User: The target is the N-acetyltransferase domain of chloroplastic GCN5-related N-acetyltransferase 2 from Arabidopsis thaliana, and the binder is a nanobody.

Target: IIFSSGGEIDVYDLQGLCDKVGWPRRPLVKLAAALKNSYMVATLHSVMKSSSDSDSSEGGDGEKQQEKKLIGMARATSDHAFNATIWDVLVDPEYQGQGLGKALVEKLVRALLQRDIGNISLFADSQVVDFYQNLGFEADPEGIKGMFWYPK

Starting design: QVQLQESGGGLVQPGGSLRLSCAASGRTSGIGAYSWFRQAPGKEREFVAVANVYTDKTFYADSVQGRFTVSRDDAKNTVYLQMNSLKPEDTAVYYCAIRRNSGFIIAGYYWGQGTQVTVSA

The two are predicted to dock like this:
């Protein structure tokens, strides 16, 4: 498993990961725009050699011939000064239970703090509130409420 | 909140078939995927299959590809797992899980209670 930050993400790979976690398909143009406009993007890749009974299946550049699969990501948007918000925390269901979501979020938080961003937020489903509290987030601090506009 | 109830587990001989069901009730709006996981004794819970509600795409773990099929009945808010050609290594507690559509909300899984599947001669 390889952690990366600041690298390019193939939007087709991201769309495939989103399909697997149960998100609706978002247009590739919008996915590309979201990634481009994110202050930070953290990714996880698995690295696998081709299955083979032969010990000599690879040449001297075995790492270039290794298959990499996008298995997780998280991103943050920011004004680059005061505020950042974490979005799209995804882990491939085949890789659940290994602390990978925690690692992605911790990496983003550390990087944001190193850039002197003081206000880091996210919007969490009730099922994961405890998870993020253990990472240092507080639900509804000071009675602050999220308000969402919906067209109808 | 959403509630999940699995059924259809049991004892079956190798090569046999079982069909698991998972009925969702309560707050069922916004479900983006139905997933199946399993946990064998002494092992970590592992992914088995997923059906994406929006794209109708399905994905399977390599160990069950070609033997298991996931399907949905949206009128009943129910997902099924058809398990064919069962092997002793398929013995586990099978869990239904859902993930809500949350492109703007960081979502987790909501889990069912599990149903035991035992494959033994």
């Amino acid at each position: 498993i390889i952690f990366s930050s600041g690298g390019e993400i193939d939007v087709y790979d991201l769309q495939g990961l989103c399909d697997k976690v149960g998100w609706p398909r978002r247009p590739l143009v919008k996915l590309a725009a979201a990634l481009k406009n994110s202050y930070m993007v953290a990714t996880l890749h698995s690295v696998m050699k081709s299955s083979s009974d032969s010990d000599s299946s690879e040449g001297g550049d075995g790492e270039k011939q290794q298959e990499k699969k996008l298995i997780g990501m998280a991103r943050a948007t920011s004004d680059h000064a005061f505020n950042a918000t974490i979005w799209d925390v995804l882990v491939d269901p085949e890789y659940q239970g290994q602390g990978l979501g925690k690692a992605l979020v911790e990496k983003l938080v550390r990087a944001l703090l190193q850039r002197d961003i003081g206000n880091i937020s996210l919007f969490a489903d009730s099922q994961v509130v405890d998870f993020y509290q253990n990472l240092g987030f507080e639900a509804d601090p000071e009675g602050i409420k999220g308000m969402f506009w919906y067209p109808k | 909140q959403v509630q999940l109830q699995e059924s259809g587990g049991g004892l079956v001989q190798p090569g046999g078939s079982l069909r698991l069901s998972c009925a969702a009730s309560g707050r069922t709006s916004g479900i983006g995927a139905y997933s199946w996981f399993r946990q064998a004794p002494g092992k970590e819970r592992e992914f088995v299959a997923v059906a994406n509600v929006y794209t109708d795409k399905t994905f399977y773990a390599d160990s069950v590809q070609g033997r298991f099929t996931v399907s949905r009945d949206d009128a009943k808010n129910t997902v099924y797992l058809q398990m064919n050609s069962l092997k002793p290594e398929d013995t586990a507690v099978y869990y239904c899980a859902i993930r809500r559509n949350s492109g703007f909300i960081i979502a987790g899984y909501y889990w069912g209670q599990g149903t035991q599947v035992t494959v033994s001669a």

How does it sit?

Model: All structures and outcomes here come from a structural model and are plausible predictions, unverified by measurement. Numbering is sequential, not by an antibody scheme.

The binder's CDR2 lies along target D19 to R25, and its framework F47 rests on target P93 and E94. In CDR3, I106 nestles among target I86, V89, L122 and Y132, while its backbone hydrogen-bonds to that of target F123 and D125.

User: What do the binder substitutions K57D and Y110K do?

Model: K57 in CDR2 forms a salt bridge with target D19 and lies near R25. Y110 in CDR3 hydrogen-bonds to target D125 and touches Q127. The pair is predicted to bind far worse, with no reliable placement on the target. An aspartate facing D19 could be repelled, though losing the tyrosine may matter too.

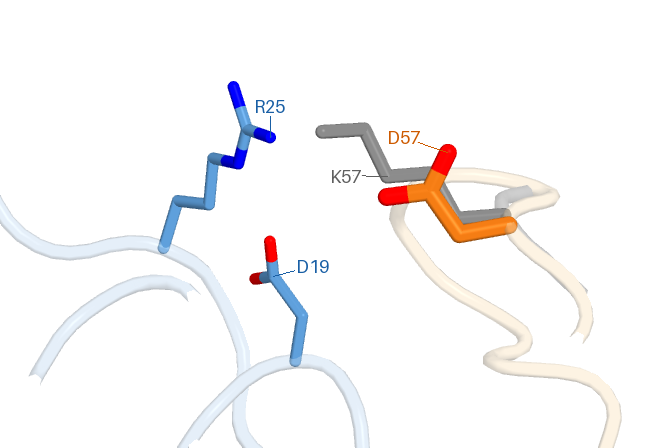
K57D beside target D19 and R25, with the old side chain gray, the new one orange and target residues blue. In every panel, a dashed line is a polar contact in that particular model; the text goes by what most predictions agree on, which may be fewer bonds.

User: What about Y54M with G103M?

Model: Y54 in CDR2 rests against target W23 and P24, while G103 in CDR3 has no lasting contact. Predicted affinity decreases. M103 reaches target R26, but M54 only grazes P24. A flexible methionine may cover this ring-lined patch less well than tyrosine does.

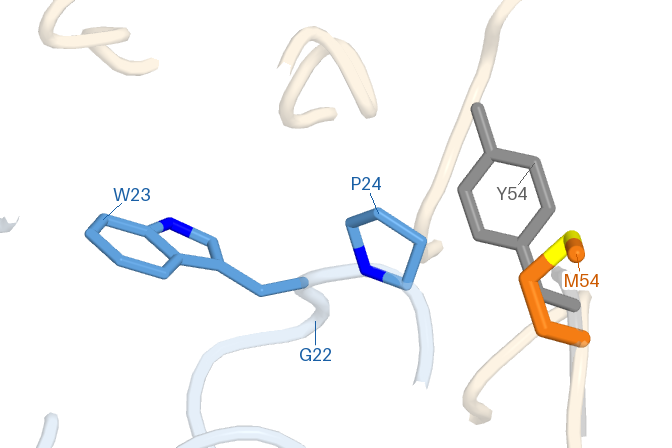
Y54M with target G22, W23 and P24.

User: And A33R?

Model: A33 in CDR1 just brushes target V21 and G22. The substitution is predicted to weaken binding severely, and the model cannot settle on a pose. There is probably too little room for arginine so close to the target backbone.

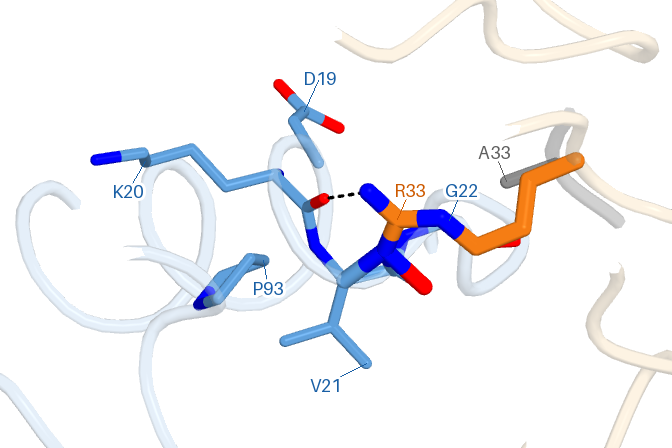
A33R with target D19 to G22 and P93.

User: How do Y54H, F59R and Y109I fare together?

Model: Y54 covers target W23 and P24, F59 in CDR2 lies on target D19 and K20, and Y109 in CDR3 meets target Q96. The set is expected to hurt badly, leaving no dependable pose. Three aromatic contacts change at once, and R59 might be repelled by target K20, so the cause is unresolved.

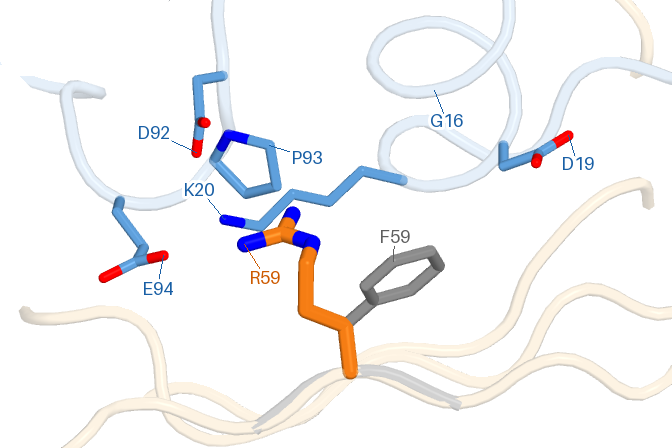
F59R, overlaid on the earlier design's pose, with target residues including D19, K20 and E94.

User: What happens with F104R and I105R?

Model: Both are in CDR3. F104 skims target W87 and F123, and I105 sits against target A124 and D125. This variant is predicted to bind better and becomes the running best. R104 lies against target F148 and Y150, hydrogen-bonding to Y150, and R105 contacts the acidic D125. Binder R99 and N101 also gain hydrogen bonds to the target backbone. Arginine plausibly suits both aromatic rings and a carboxylate, though the two share the credit.

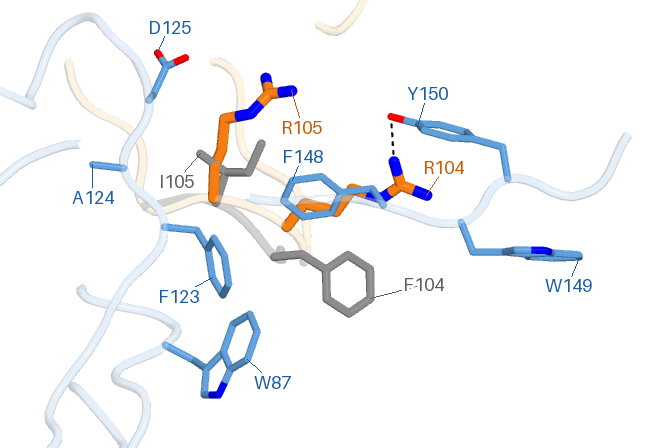
F104R and I105R with target residues including F123, D125, F148 and Y150.

User: On that design, what about T55D, R99I and N101L?

Model: T55 in CDR2 lightly touches target D19 and R25. In CDR3, R99 hydrogen-bonds to the backbone of target V21, and N101 to that of V21 and G22 while touching W23. Predicted affinity decreases sharply, and no convincing complex emerges. The aliphatic replacements cannot make those bonds, and D55 puts an acid near target D19; either could contribute.

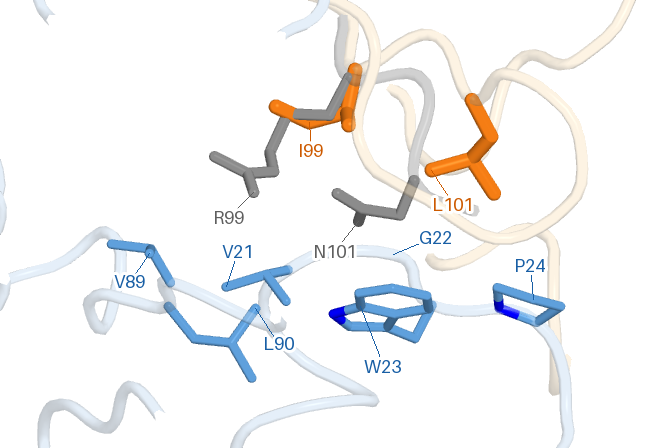
N101L and R99I, overlaid on the earlier design's pose, with target V21 to P24, V89 and L90.

User: And N52S, G108N and Y110F?

Model: N52 in CDR2 hydrogen-bonds to the backbone of target D19 and W23 and rests on G22. G108 in CDR3 grazes target V128, and Y110 hydrogen-bonds to target D125. Together they are predicted to diminish binding greatly, with the pose left uncertain. Serine may be too short to span the backbone sites, and phenylalanine lacks tyrosine's hydroxyl.

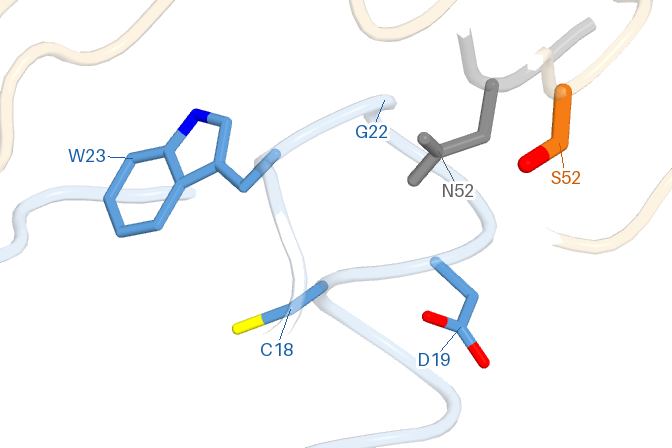
N52S with target C18, D19, G22 and W23.

User: What about N52H, T55N and I106W?

Model: N52 grips the target backbone, T55 sits lightly by target D19 and R25, and I106 occupies the hydrophobic pocket around target V89 and L122. The variant is predicted to bind much worse and finds no clear position. Tryptophan may overfill the pocket, or histidine may spoil the backbone bonds.

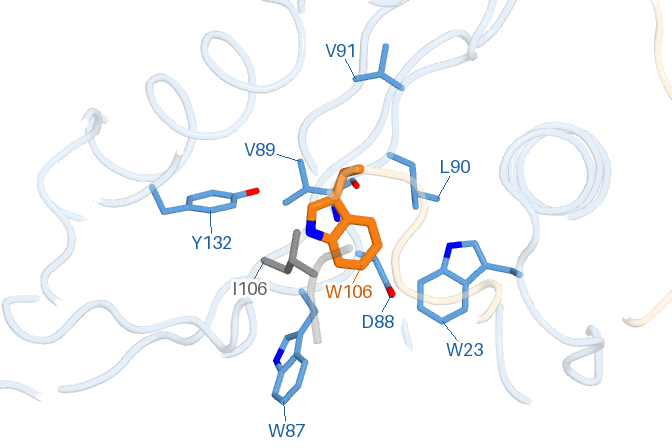
I106W, overlaid on the earlier design's pose, with target residues including W87, V89 and Y132.

User: How about N52D, F59L and A107R?

Model: N52 bonds to target D19 and W23, F59 covers target D19 and K20, and A107 in CDR3 brushes target D125 and V128. These are expected to hurt substantially, and the model gives no trustworthy arrangement. Aspartate keeps asparagine's shape but loses its hydrogen-bond donor and adds charge near target D19. That is one possible cause among the three substitutions.

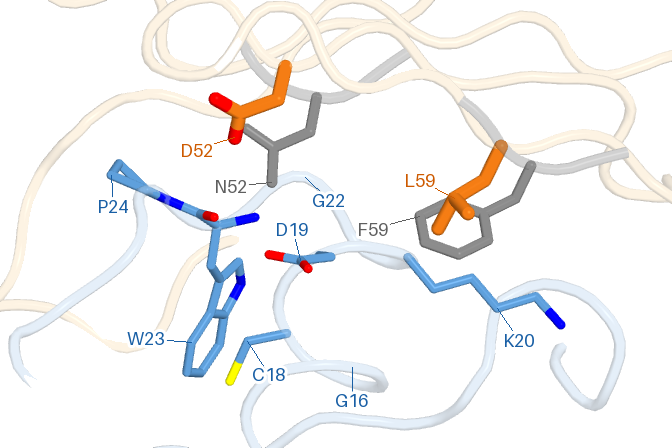
N52D and F59L with target residues including D19, K20, G22 and W23.

User: What does R27K do?

Model: R27 in CDR1 has no persistent contact with the target in the running best. Predicted affinity is essentially unchanged, so R27 stays. Lysine likewise makes no lasting contact and keeps the charge, which probably explains the indifference.

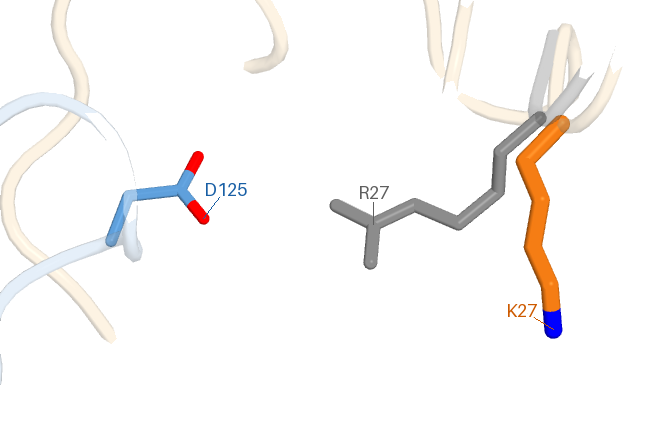
R27K with target D125.

User: And N101Y, R104W and Y109D?

Model: N101 bonds to the backbone of target V21 and G22, R104 engages target F148 and Y150, and Y109 touches target Q96. The combination is predicted to weaken binding greatly. With no credible pose to inspect, contacts cannot show which substitution is responsible.

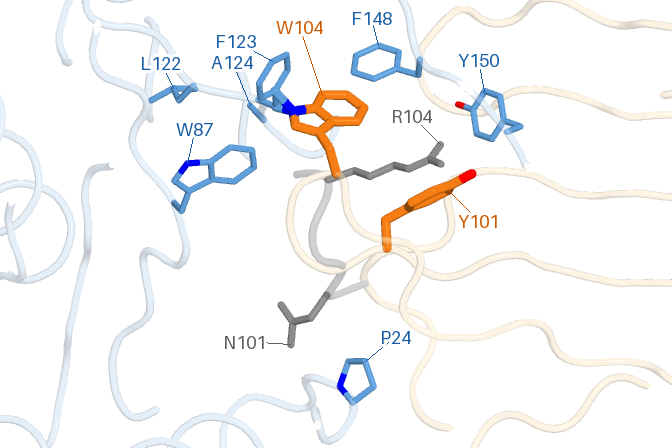
R104W and N101Y with target residues including P24, F148 and Y150.

User: What about N52V with S102M?

Model: N52 bridges the backbone of target D19 and W23, and S102 in CDR3 only skims W23. Predicted affinity decreases steeply, again without a well-defined complex. Valine's side chain cannot hydrogen-bond. Every variant replacing N52 fares poorly in the predictions, suggesting that its amide matters, although each carries other substitutions.

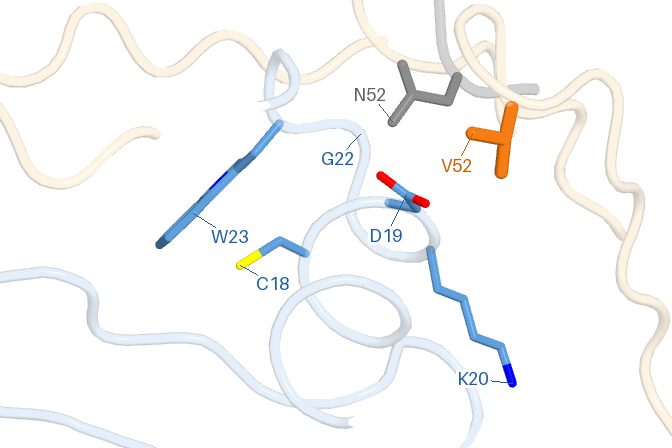
N52V with target C18, D19, K20, G22 and W23.

User: What does N101Y do alone?

Model: N101 touches target W23 and hydrogen-bonds to the backbone of V21 and G22. The substitution is predicted to strengthen binding and joins the running best. Y101 gives up those bonds and lies against target W23 and P24, while binder R99 shifts its hydrogen bond from target V21 to the V89 backbone. Aromatic packing apparently outweighs the lost bonds. This also points to R104W, Y109D or their combination as the trouble in the earlier round containing N101Y.

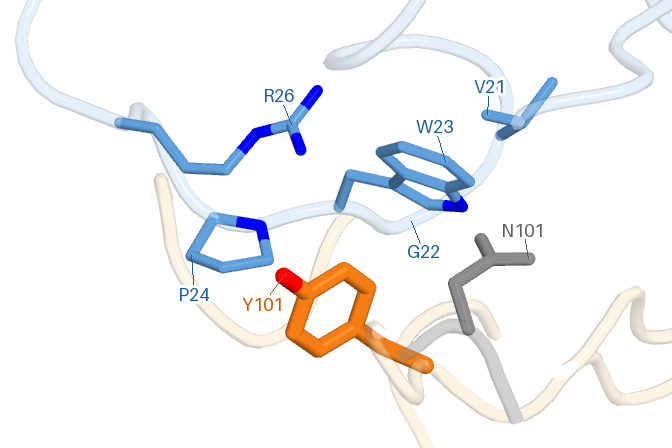
N101Y with target V21 to P24 and R26.

User: From there, what about R99W, R104Y and Y109T?

Model: R99 touches target V21 and bonds to V89, R104 engages target F148 and Y150, and Y109 meets target Q96 and Q127. The variant is predicted to bind far worse. W99 contacts target V21 and P93 without the hydrogen bond, Y104 keeps only F148, and T109 hardly reaches its neighbors. Binder R105 also loses a salt bridge with target D125. The lost polar contacts may add up.

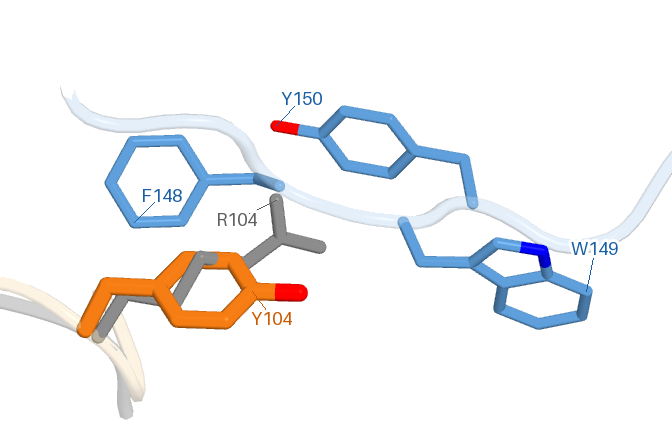
R104Y with target F148, W149 and Y150.

User: And G32N?

Model: G32 in CDR1 is in faint contact with target G22. The substitution is expected to hurt considerably. N32 reaches target P24 and other contacts appear nearby, but binder N52 and Y54 no longer rest on target G22. The added side chain may displace CDR2, or the loop may need glycine's flexibility.

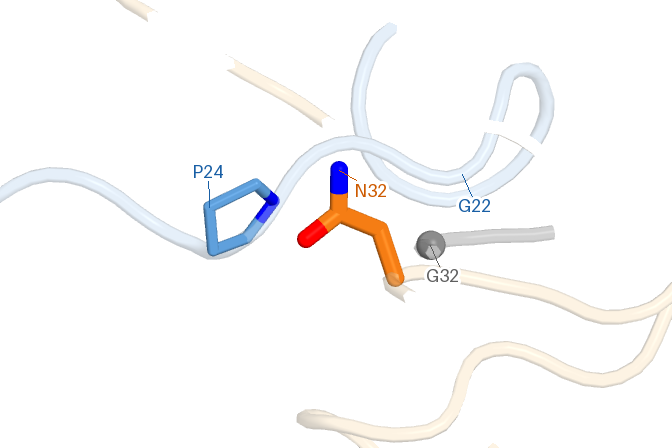
G32N with target G22 and P24.

User: How do K57S, R105Y and A107T fare?

Model: K57 touches target D19 near the like-charged R25. R105 lies on target F123 and forms a salt bridge with D125, and A107 grazes target D125 and V128. The trio is predicted to boost binding, and all three enter the running best. Y105 spreads over target F123, A124 and D125, while binder R27 and R100 now form salt bridges with D125. S57 and T107 make only light contact. Broader packing and relief of repulsion from target R25 could both help, but neither is isolated.

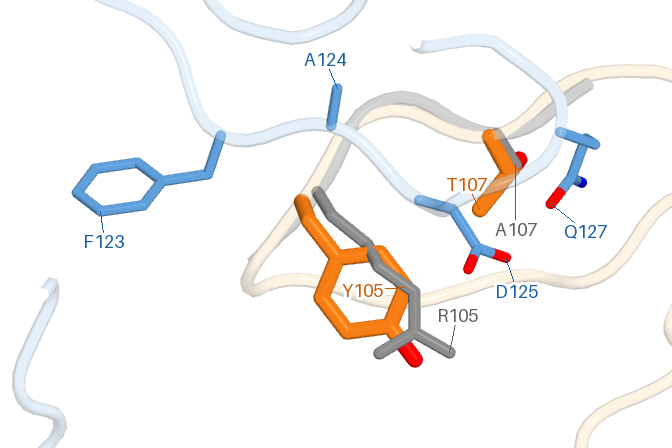
R105Y and A107T with target F123, A124, D125 and Q127.

User: What about I106L and Y109G?

Model: I106 fills the pocket of target I86, V89, L122 and Y132, and Y109 rests on target Q96. Predicted affinity stays about the same, and the running best stands. L106 trades target I86 for W87 and keeps its backbone bonds, while G109 hydrogen-bonds to target Q127 through its backbone. The pocket seems to accept a similar aliphatic residue, and the ring at 109 looks dispensable, unless the effects cancel.

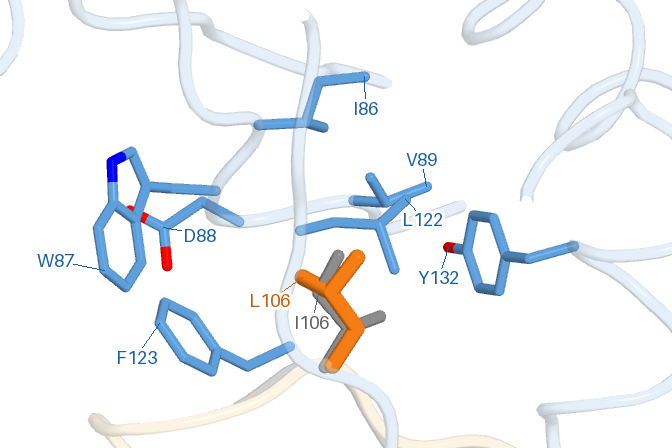
I106L with target residues including I86, W87, V89, L122 and Y132.

User: And Y105H with G108D?

Model: Y105 covers target F123, A124 and D125, and G108 brushes target Q127 and V128. The pair is predicted to diminish binding. H105 keeps the same neighbors and D108 gains a backbone hydrogen bond to target Q127, so the contacts do not explain the decline. The smaller ring, or an added acid in the vicinity of target D125, might be responsible.

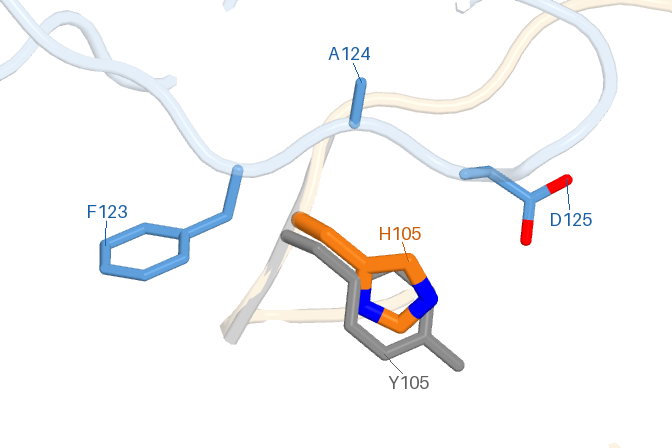
Y105H with target F123, A124 and D125.

User: Which design is best overall?

Model: The one carrying K57S, N101Y, F104R, I105Y and A107T relative to the start. It is predicted to bind far better than the starting design, with a confidently modelled interface.

Final design: QVQLQESGGGLVQPGGSLRLSCAASGRTSGIGAYSWFRQAPGKEREFVAVANVYTDSTFYADSVQGRFTVSRDDAKNTVYLQMNSLKPEDTAVYYCAIRRYSGRYITGYYWGQGTQVTVSA

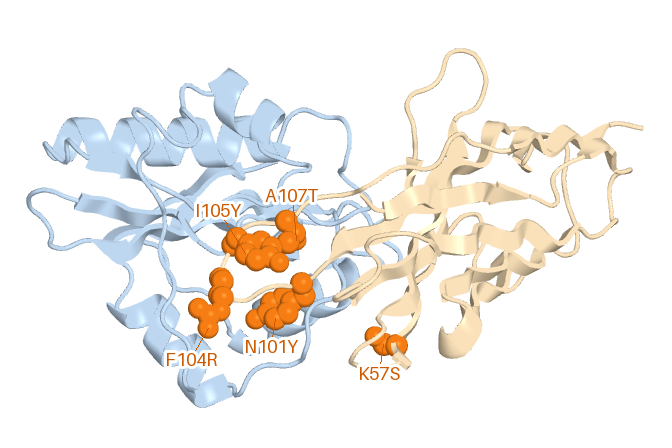
The final complex, with the target pale blue, the binder pale orange and side chains that differ from the start as orange spheres.

User: What does this target want from a binder?

Model: Along target D19 to P24, the predictions favor an amide at binder position 52 to bond with the backbone, and aromatics at 54, 59 and 101. In CDR3, they favor a medium-sized aliphatic residue at 106 for the hydrophobic pocket, with its backbone paired to target F123 and D125. They also favor arginine at 99 toward target V21 and V89, arginine at 104 against F148 and Y150, and tyrosine at 105 over F123 to D125, with nearby arginines to meet that aspartate. Tyrosine at 110 and framework phenylalanines at 37 and 47, beside target P93, round out the modelled interface.

The clearest thing to avoid is added bulk at binder positions 32 and 33, where single substitutions are predicted to weaken binding greatly. Replacing N52 or R99, putting tryptophan at 106, and adding acids near target D19 or D125 also look unfavorable, though that evidence comes only from combined substitutions.